# Substitutions in a nanobody against a NUDIX hydrolase

An arginine projected from a helix of the target, a NUDIX hydrolase from Alphaproteobacteria, placing a positive charge beside a patch of leucine, valine and methionine side chains. A nanobody was modelled against this surface and the neighbouring loops. All structures and effects on binding described here were computed, so they are plausible estimates rather than measurements.

Target sequence: MRRCGEAPLKGVAYRDRPGAYGVLLLDGDVLLAAQNGALLLPGGGIDPGESPVRALHREVREETGWRIGAPARLAVFARYCWLPEYHYHARKVQHIYVARPIRPLGPPSEPDHVAVWMRAARAVDLLAVEGEARALEAALRRPRLSRP

Starting nanobody: EVQLVESGGGLVQPGGSLRLSCAASGFSFSDVQVIHWVRRAPGKGEELVARIIVEVSVTYYADSVKGRFTISADISKNTAYLQMNSLRVEDTAVYYCARTPFGRSASFDISGFDHWGQGTLVTVSS

Structure prediction before any mutation:
């Protein structure tokens, strides 16, 4: 599995954290989540007993307030990071999907998250996570995935 | 030539307000830009106070200033602002405006900023 970002710290125990994240494309624009000044692909950890696709729909709703169409698999990568909200070191396994935003269902329900729309090509340079930026870039090079 | 010019610093009493300006030239805020306010208190290192991803108005604030400071940008004037309310003595510092022309937006590494203003002094004292 490809690693993006910094190598793991020597002597530190990392907990695996699988998650599902979406490249949410509509007509050349991308739907992102903003948290603490960072632009991110909407997504998060997969709950116990939850499929990755179900996690994606749930997290997108929580973070952006949007319903999405059927997702397609795009990429997977791992990154090593500290999770201050959970107080542990994580090996985040990010399963990246492509999906079409369908319609808003209401405001985001997650605290400190804001839905952000922007030109997808411009977002590649502004995403906070390298692996997410590479995934967006890859989706834009695949014409069938980048068109409704 | 890229330039950033800060203004609006001065002497103010605790609880007061100041508005800092950062006028940009040599580039346009209508492009994709990330603008930062950084401060250096006497005898202290640099602290990233606030930043804005201009195109989408996505903002970050240091915990020390949340709820008191507001960053904004006026694209038509090519100028960023820092509104500082409820000022405290510990806010005394030289305030700098800085930019990264392109980035992954999550970088808070001040060493990666490519252009800096000259700084404007803010003194909060009784």
């Amino acid at each position: 599995m490809r690693r993006c970002g910094e190598a793991p710290l020597k002597g530190v125990a990392y907990r695996d954290r699988p998650g599902a994240y979406g490249v949410l494309l509509l007509d050349g624009d991308v739907l992102l989540a903003a948290q603490n000044g960072a632009l991110l692909l909407p997504g998060g950890g997969i709950d116990p007993g939850e499929s990755p696709v179900r996690a994606l729909h749930r997290e997108v709703r929580e973070e952006t307030g949007w319903r999405i169409g059927a997702p397609a698999r795009l990429a997977v990568f791992a990154r090593y990071c500290w999770l201050p909200e959970y107080h542990y070191h994580a090996r985040k396994v990010q399963h990246i999907y492509v999906a079409r935003p369908i319609r808003p269902l209401g405001p985001p329900s997650e605290p400190d998250h804001v839905a952000v729309w922007m030109r997808a090509a411009r977002a590649v340079d502004l995403l906070a996570v390298e692996g997410e930026a590479r995934a967006l870039e890859a989706a834009l090079r695949r014409p069938r995935l980048s068109r409704p | 030539e890229v330039q950033l010019v800060e203004s609006g610093g001065g002497l103010v009493q605790p609880g007061g307000s100041l508005r800092l300006s950062c006028a940009a030239s040599g580039f346009s805020f209508s492009d994709v830009q990330v603008i930062h306010w950084v401060r250096r208190a006497p005898g202290k290192g640099e602290e990233l106070v606030a930043r804005i991803i201009v195109e989408v108005s996505v903002t970050y604030y240091a915990d020390s200033v949340k709820g008191r400071f507001t960053i904004s940008a006026d694209i038509s004037k090519n100028t960023a602002y820092l509104q500082m309310n409820s000022l405290r003595v510990e806010d005394t510092a030289v305030y700098y405006c800085a930019r990264t022309p392109f980035g992954r937006s999550a970088s808070f590494d001040i060493s990666g900023f490519d252009h800096w203003g000259q700084g404007t002094l803010v003194t909060v004292s009784s």

Numbering runs sequentially along each chain, with no antibody scheme. The arginine, target Arg122, formed a salt bridge with binder Glu55 in CDR2, the loop that supplied most of the starting interface. Each mutant was made from, and compared with, the best design so far, called the working design.

## p.Glu55Arg/p.Ser105Phe

Binder Glu55 lay against target Arg122 as well as pairing with its charge, while Ser105 in CDR3 grazed target Leu127 and Ala128. With both replaced, the predicted direction of binding was steeply downward.

Arg55 found no stable partner, Phe105 rested on target Ala128 and Glu130, and binder Val56 lost target Met118. Repulsion between the two arginines was a likely cause, although neither substitution was tested alone.

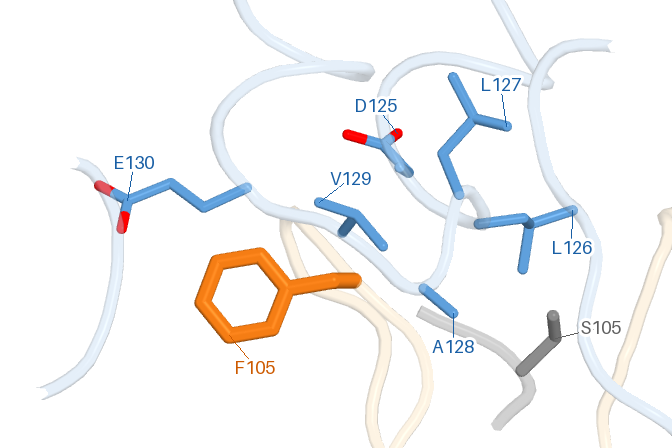
Binder p.Ser105Phe beside target Asp125 through Glu130, with the old binder laid onto the new pose, the old side chain gray, the new one orange and target residues blue. Only one of the repeated predictions is pictured each time, with dashes for its possible hydrogen bonds; some don't hold up in repeat predictions, and the text doesn't count them.

## p.Arg51Thr

Binder Arg51, in CDR2, donated a hydrogen bond to the backbone of target Gly37. The change to threonine greatly decreased predicted affinity.

This mutant could not be placed reliably on the target. Threonine was probably too short to reach the loop backbone, removing a bond that helped orient the nanobody.

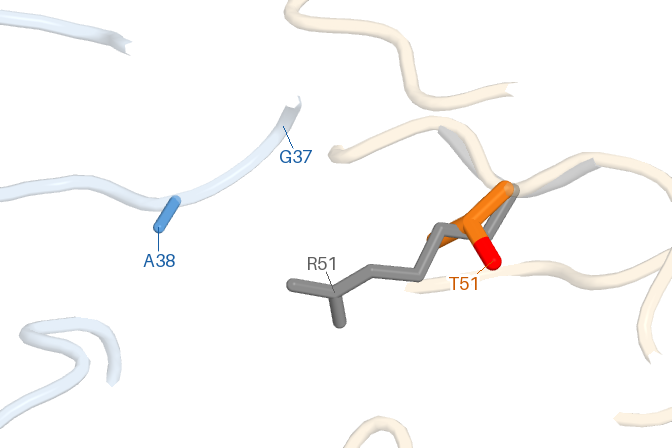
Binder p.Arg51Thr, laid onto the earlier design's pose, near target Gly37 and Ala38.

## p.Val56Ala

Binder Val56, also in CDR2, sat against Val116 and Met118 on a target strand. Checked computationally, alanine here looked like a downgrade.

Ala56 only brushed target Val116. Removing two methyl groups presumably left this nonpolar surface less well covered.

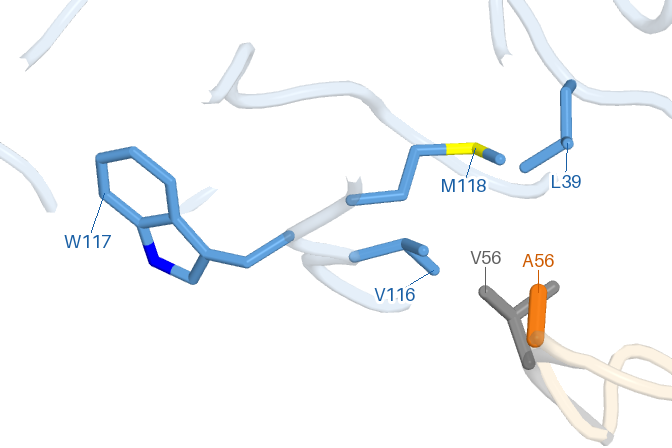
Binder p.Val56Ala with target Leu39, Val116, Trp117 and Met118.

## p.Ile53Trp

Binder Ile53 in CDR2 nestled against target Leu39 and Leu126. Compared with the working design, the tryptophan mutant was predicted to reduce affinity sharply.

No trustworthy binding arrangement emerged. Both side chains are hydrophobic, so shape was the likelier problem: a rigid indole may not have fitted where isoleucine met the two leucines.

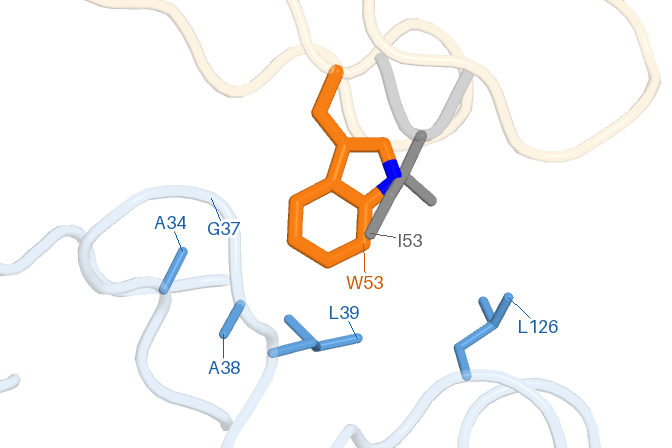
Binder p.Ile53Trp among target Ala34, Gly37, Ala38, Leu39 and Leu126.

## p.Val56Ser/p.Gly103Met

Binder Val56 covered target Val116 and Met118, and Gly103 in CDR3 just reached target Asp125. Modelling suggested that this pair of substitutions severely hindered recognition of the target.

The complex was too uncertain for contacts to be assigned. Serine, like alanine, probably sacrificed nonpolar packing, while methionine added bulk and limited backbone freedom. Their contributions could not be separated.

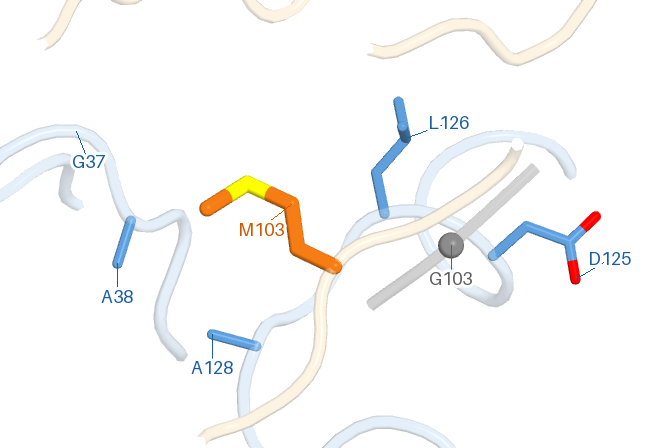
Binder p.Gly103Met with target Gly37, Ala38, Asp125, Leu126 and Ala128.

## p.Ala106Pro

Binder Ala106 in CDR3 made only glancing contact with target Ala128. With proline in its place, predicted binding moved upward, and this mutant became the working design.

Pro106 settled onto target Leu126, and binder Ser105 gained a hydrogen bond to the backbone of target Leu127. The proline ring offers nonpolar surface and restricts the backbone, which may have held its neighbour in position to bond.

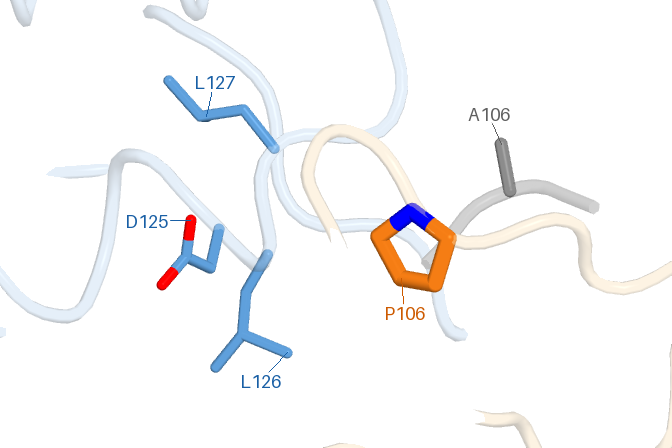
Binder p.Ala106Pro beside target Asp125, Leu126 and Leu127, with the old binder laid onto the new pose.

## p.Ser105Pro

Binder Ser105 now bonded to the backbone of target Leu127. Putting a proline at this position too decreased the nanobody's expected affinity.

Pro105 merely skimmed target Asp125, Leu127 and Ala128. Proline cannot donate a hydrogen bond, and it apparently supplied too little packing to compensate.

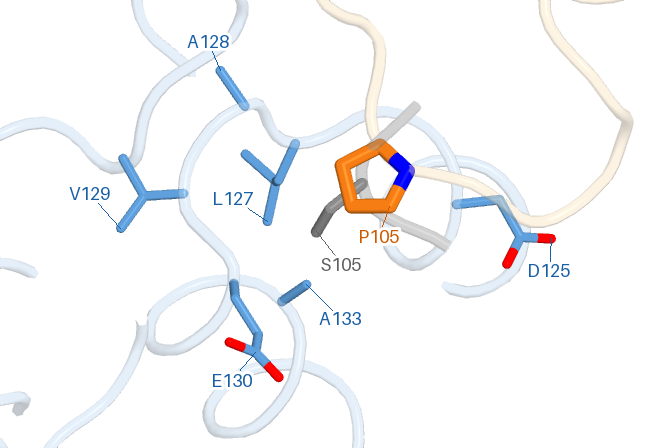
Binder p.Ser105Pro with target Asp125, Leu127 through Glu130, and Ala133.

## p.Asp31Ser/p.Glu55Asp

Both of these binder acids met target Arg122: Asp31 in CDR1 faintly, and Glu55 through packing and a salt bridge. In the computed comparison, the double mutant looked like a step down.

Ser31 remained a marginal contact. Asp55 kept the salt bridge but not the packing, and binder Tyr60 lost target Asn36. Glutamate's extra methylene may therefore have mattered alongside its charge, though removing the acid at position 31 could also have contributed.

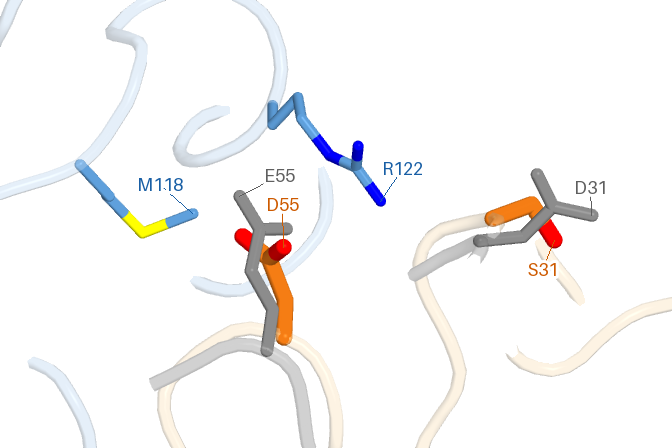
Binder p.Asp31Ser/p.Glu55Asp near target Met118 and Arg122.

## p.Val32Trp/p.Ser105Tyr

Binder Val32 in CDR1 leaned on target Arg122 and Leu126, while Ser105 held the backbone of target Leu127. Relative to the working design, two aromatic replacements were predicted to reduce affinity.

Trp32 retained target Arg122 but not Leu126. Tyr105 exchanged the hydrogen bond for contact with target Ala128 and Glu130. This mutant by itself could not show which substitution was costly.

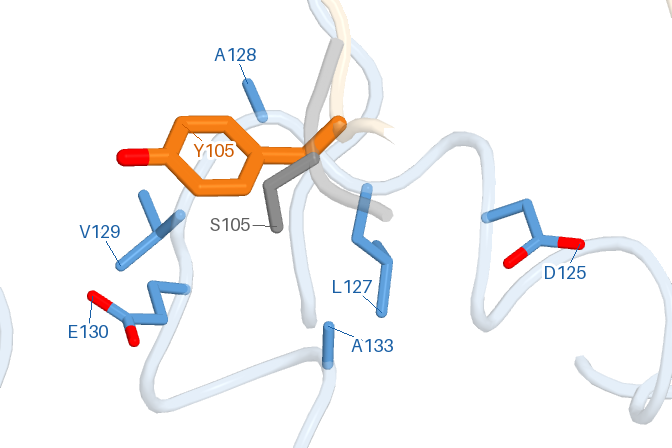
Binder p.Ser105Tyr with target Asp125, Leu127 through Glu130, and Ala133.

## p.Ser105Asp

Aspartate replaced binder Ser105, the hydrogen-bond partner of target Leu127. The model suggested that this hindered recognition.

Asp105 scarcely reached target Ala128. Binder Val32 also lost its packing against target Arg122, as did Pro106 against target Leu126. A carboxylate cannot donate a hydrogen bond as a hydroxyl does, and nearby target Asp125 and Glu130 may have repelled it.

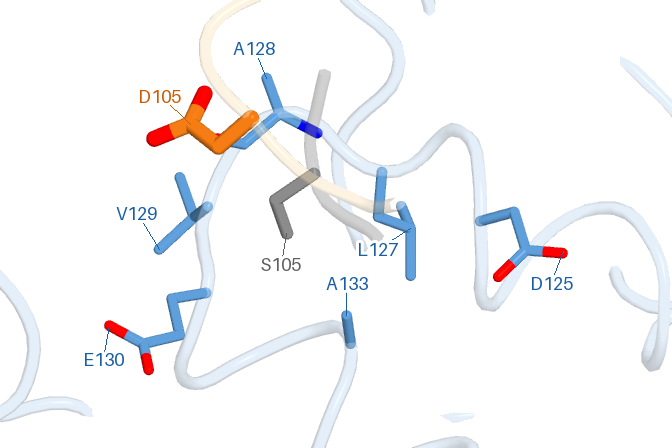
Binder p.Ser105Asp with target Asp125, Leu127 through Glu130, and Ala133.

## p.Val32Trp

Here tryptophan was the sole substitution, replacing the binder valine that touched target Arg122 and Leu126. Predicted binding went sharply downward.

Trp32 contacted both residues and also target Met118, but binder Glu55 no longer lay against target Arg122. The large ring probably crowded that pairing, so extra contact did not mean a better fit. Because the earlier double mutant fared less badly against the same working design, Tyr105 seemed to have softened the damage.

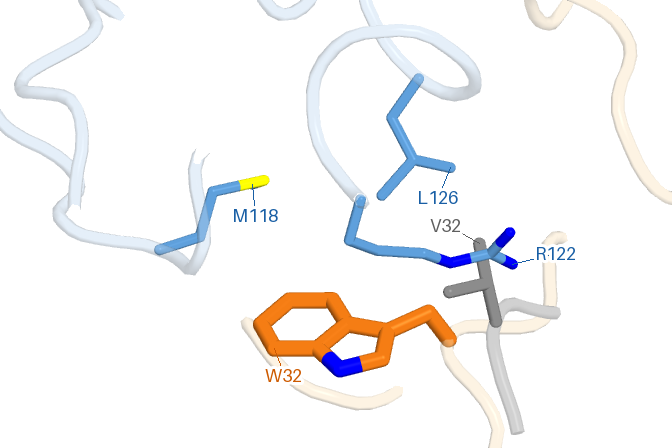
Binder p.Val32Trp with target Met118, Arg122 and Leu126.

## p.Ser105Glu

Binder Ser105, still bonded to the backbone of target Leu127, was exchanged for glutamate. The change decreased computed affinity.

Glu105 formed a salt bridge with target Arg79 and a backbone-to-backbone hydrogen bond with target Ala128. However, packing was lost between binder Glu55 and target Arg122, and between binder Pro106 and target Leu126. Reaching the new partners may have pulled the nanobody away from more useful ones.

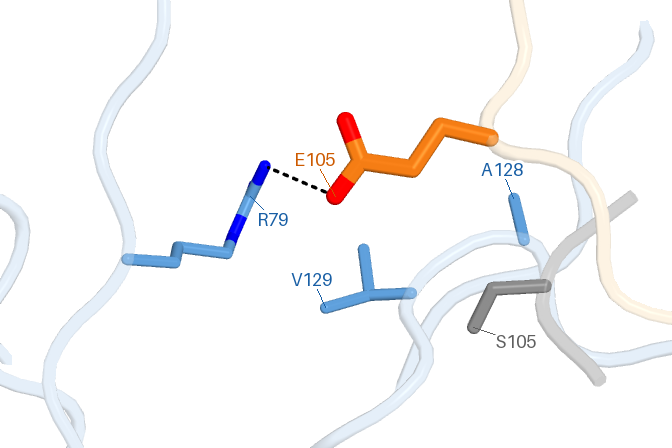
Binder p.Ser105Glu with target Arg79, Ala128 and Val129, with the old binder laid onto the new pose.

## p.Gly112Ser

Binder Gly112 in CDR3 had no persistent contact with the target. Evaluated computationally, serine here looked like an upgrade, and it joined Pro106 in the working design.

Ser112 had no stable target partner either. Elsewhere, binder Ser105 gained packing against target Ala128, while binder Tyr60 lost target Asn36. These contacts did not clearly explain the gain, though replacing a flexible glycine may have steadied the loop.

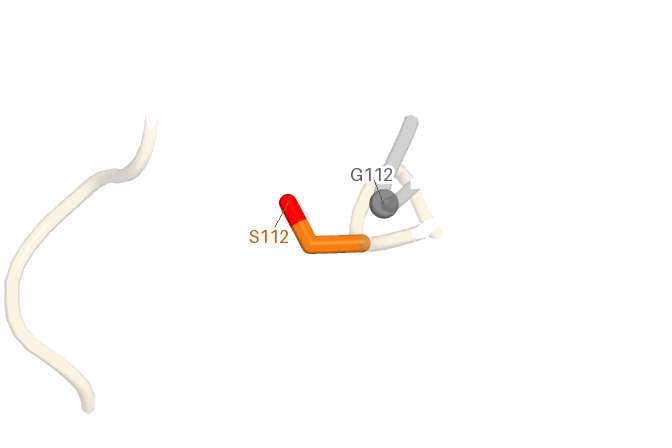
Binder p.Gly112Ser, with no target residue close enough to be drawn.

## p.Ser105Ala

Binder Ser105 now both bonded to target Leu127 and rested on target Ala128. Against the updated working design, alanine was predicted to reduce affinity greatly.

Ala105 made only faint contact with target Asp125, Leu127 and Ala128. Deleting the hydroxyl apparently cost the hydrogen bond, and a lone methyl group offered little in return.

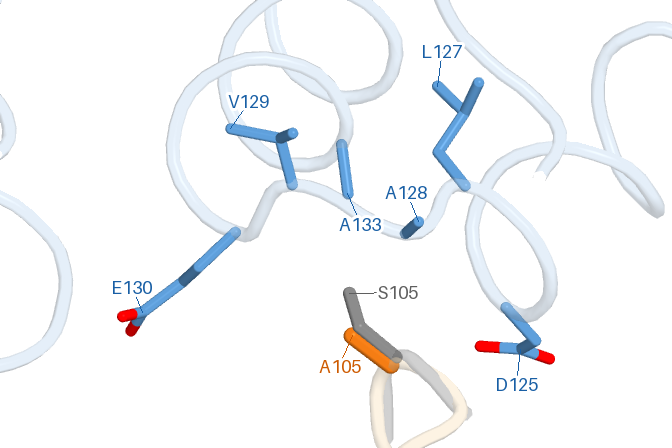
Binder p.Ser105Ala with target Asp125, Leu127 through Glu130, and Ala133.

## p.Val32Lys/p.Ser105Leu

Binder Val32 lay against target Arg122 and Leu126, and Ser105 engaged target Leu127 and Ala128. Modelling suggested that lysine and leucine together enhanced recognition, and both were carried forward.

Lys32 preserved valine's contacts and added a salt bridge with target Asp125. Leu105 gave up the hydrogen bond but fitted against target Asp125, Glu130 and Ala133. Lysine's slender chain plausibly delivered a complementary charge without crowding, while leucine may have buried enough surface to replace serine's bond. Neither could be credited alone.

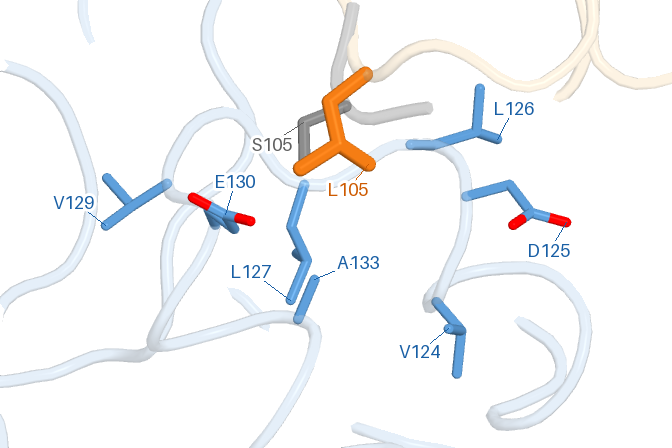
Binder p.Ser105Leu with target Val124 through Leu127, Val129, Glu130 and Ala133.

## p.Val32Lys/p.Ser105Leu/p.Ala106Pro/p.Gly112Ser

The best design overall carried these four substitutions and was predicted to bind far better than the starting nanobody. In its confidently modelled interface, the backbone of binder Ser30 also hydrogen-bonded to target Arg122, and binder Tyr60 again rested on target Asn36.

Final nanobody: EVQLVESGGGLVQPGGSLRLSCAASGFSFSDKQVIHWVRRAPGKGEELVARIIVEVSVTYYADSVKGRFTISADISKNTAYLQMNSLRVEDTAVYYCARTPFGRLPSFDISSFDHWGQGTLVTVSS

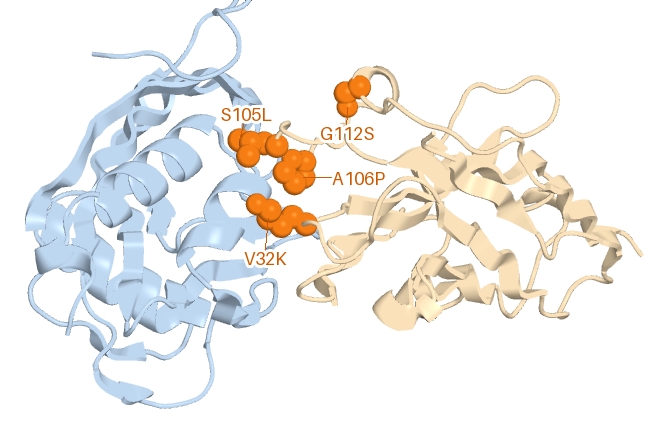
The whole final complex, with the target pale blue, the binder pale orange and the side chains that differ from the start as orange spheres.

## What this target wants from a binder

The predictions favored keeping the binder's CDR2 intact: a long hydrogen-bond donor, Arg51, for the backbone of target Gly37; branched hydrophobic Ile53 for target Leu39 and Leu126; Val56 for target Val116 and Met118; and acidic Glu55 for target Arg122. Binder Val58 and Tyr60 added packing but were never varied.

Around the target helix, the predictions favored binder Pro106 against target Leu126, with Ser112 away from the interface. They also favored the pairing of Lys32, which reached target Asp125, with nonpolar Leu105. Position 105 appeared to need either serine's hydrogen bond or substantial packing from an uncharged side chain.

The predictions argued against tryptophan at binder positions 32 and 53, shorter side chains at 51 and 56, and alanine, proline or an acid at 105. Shortening Glu55 or reversing its charge also looked unfavorable, although that evidence came only from double mutants.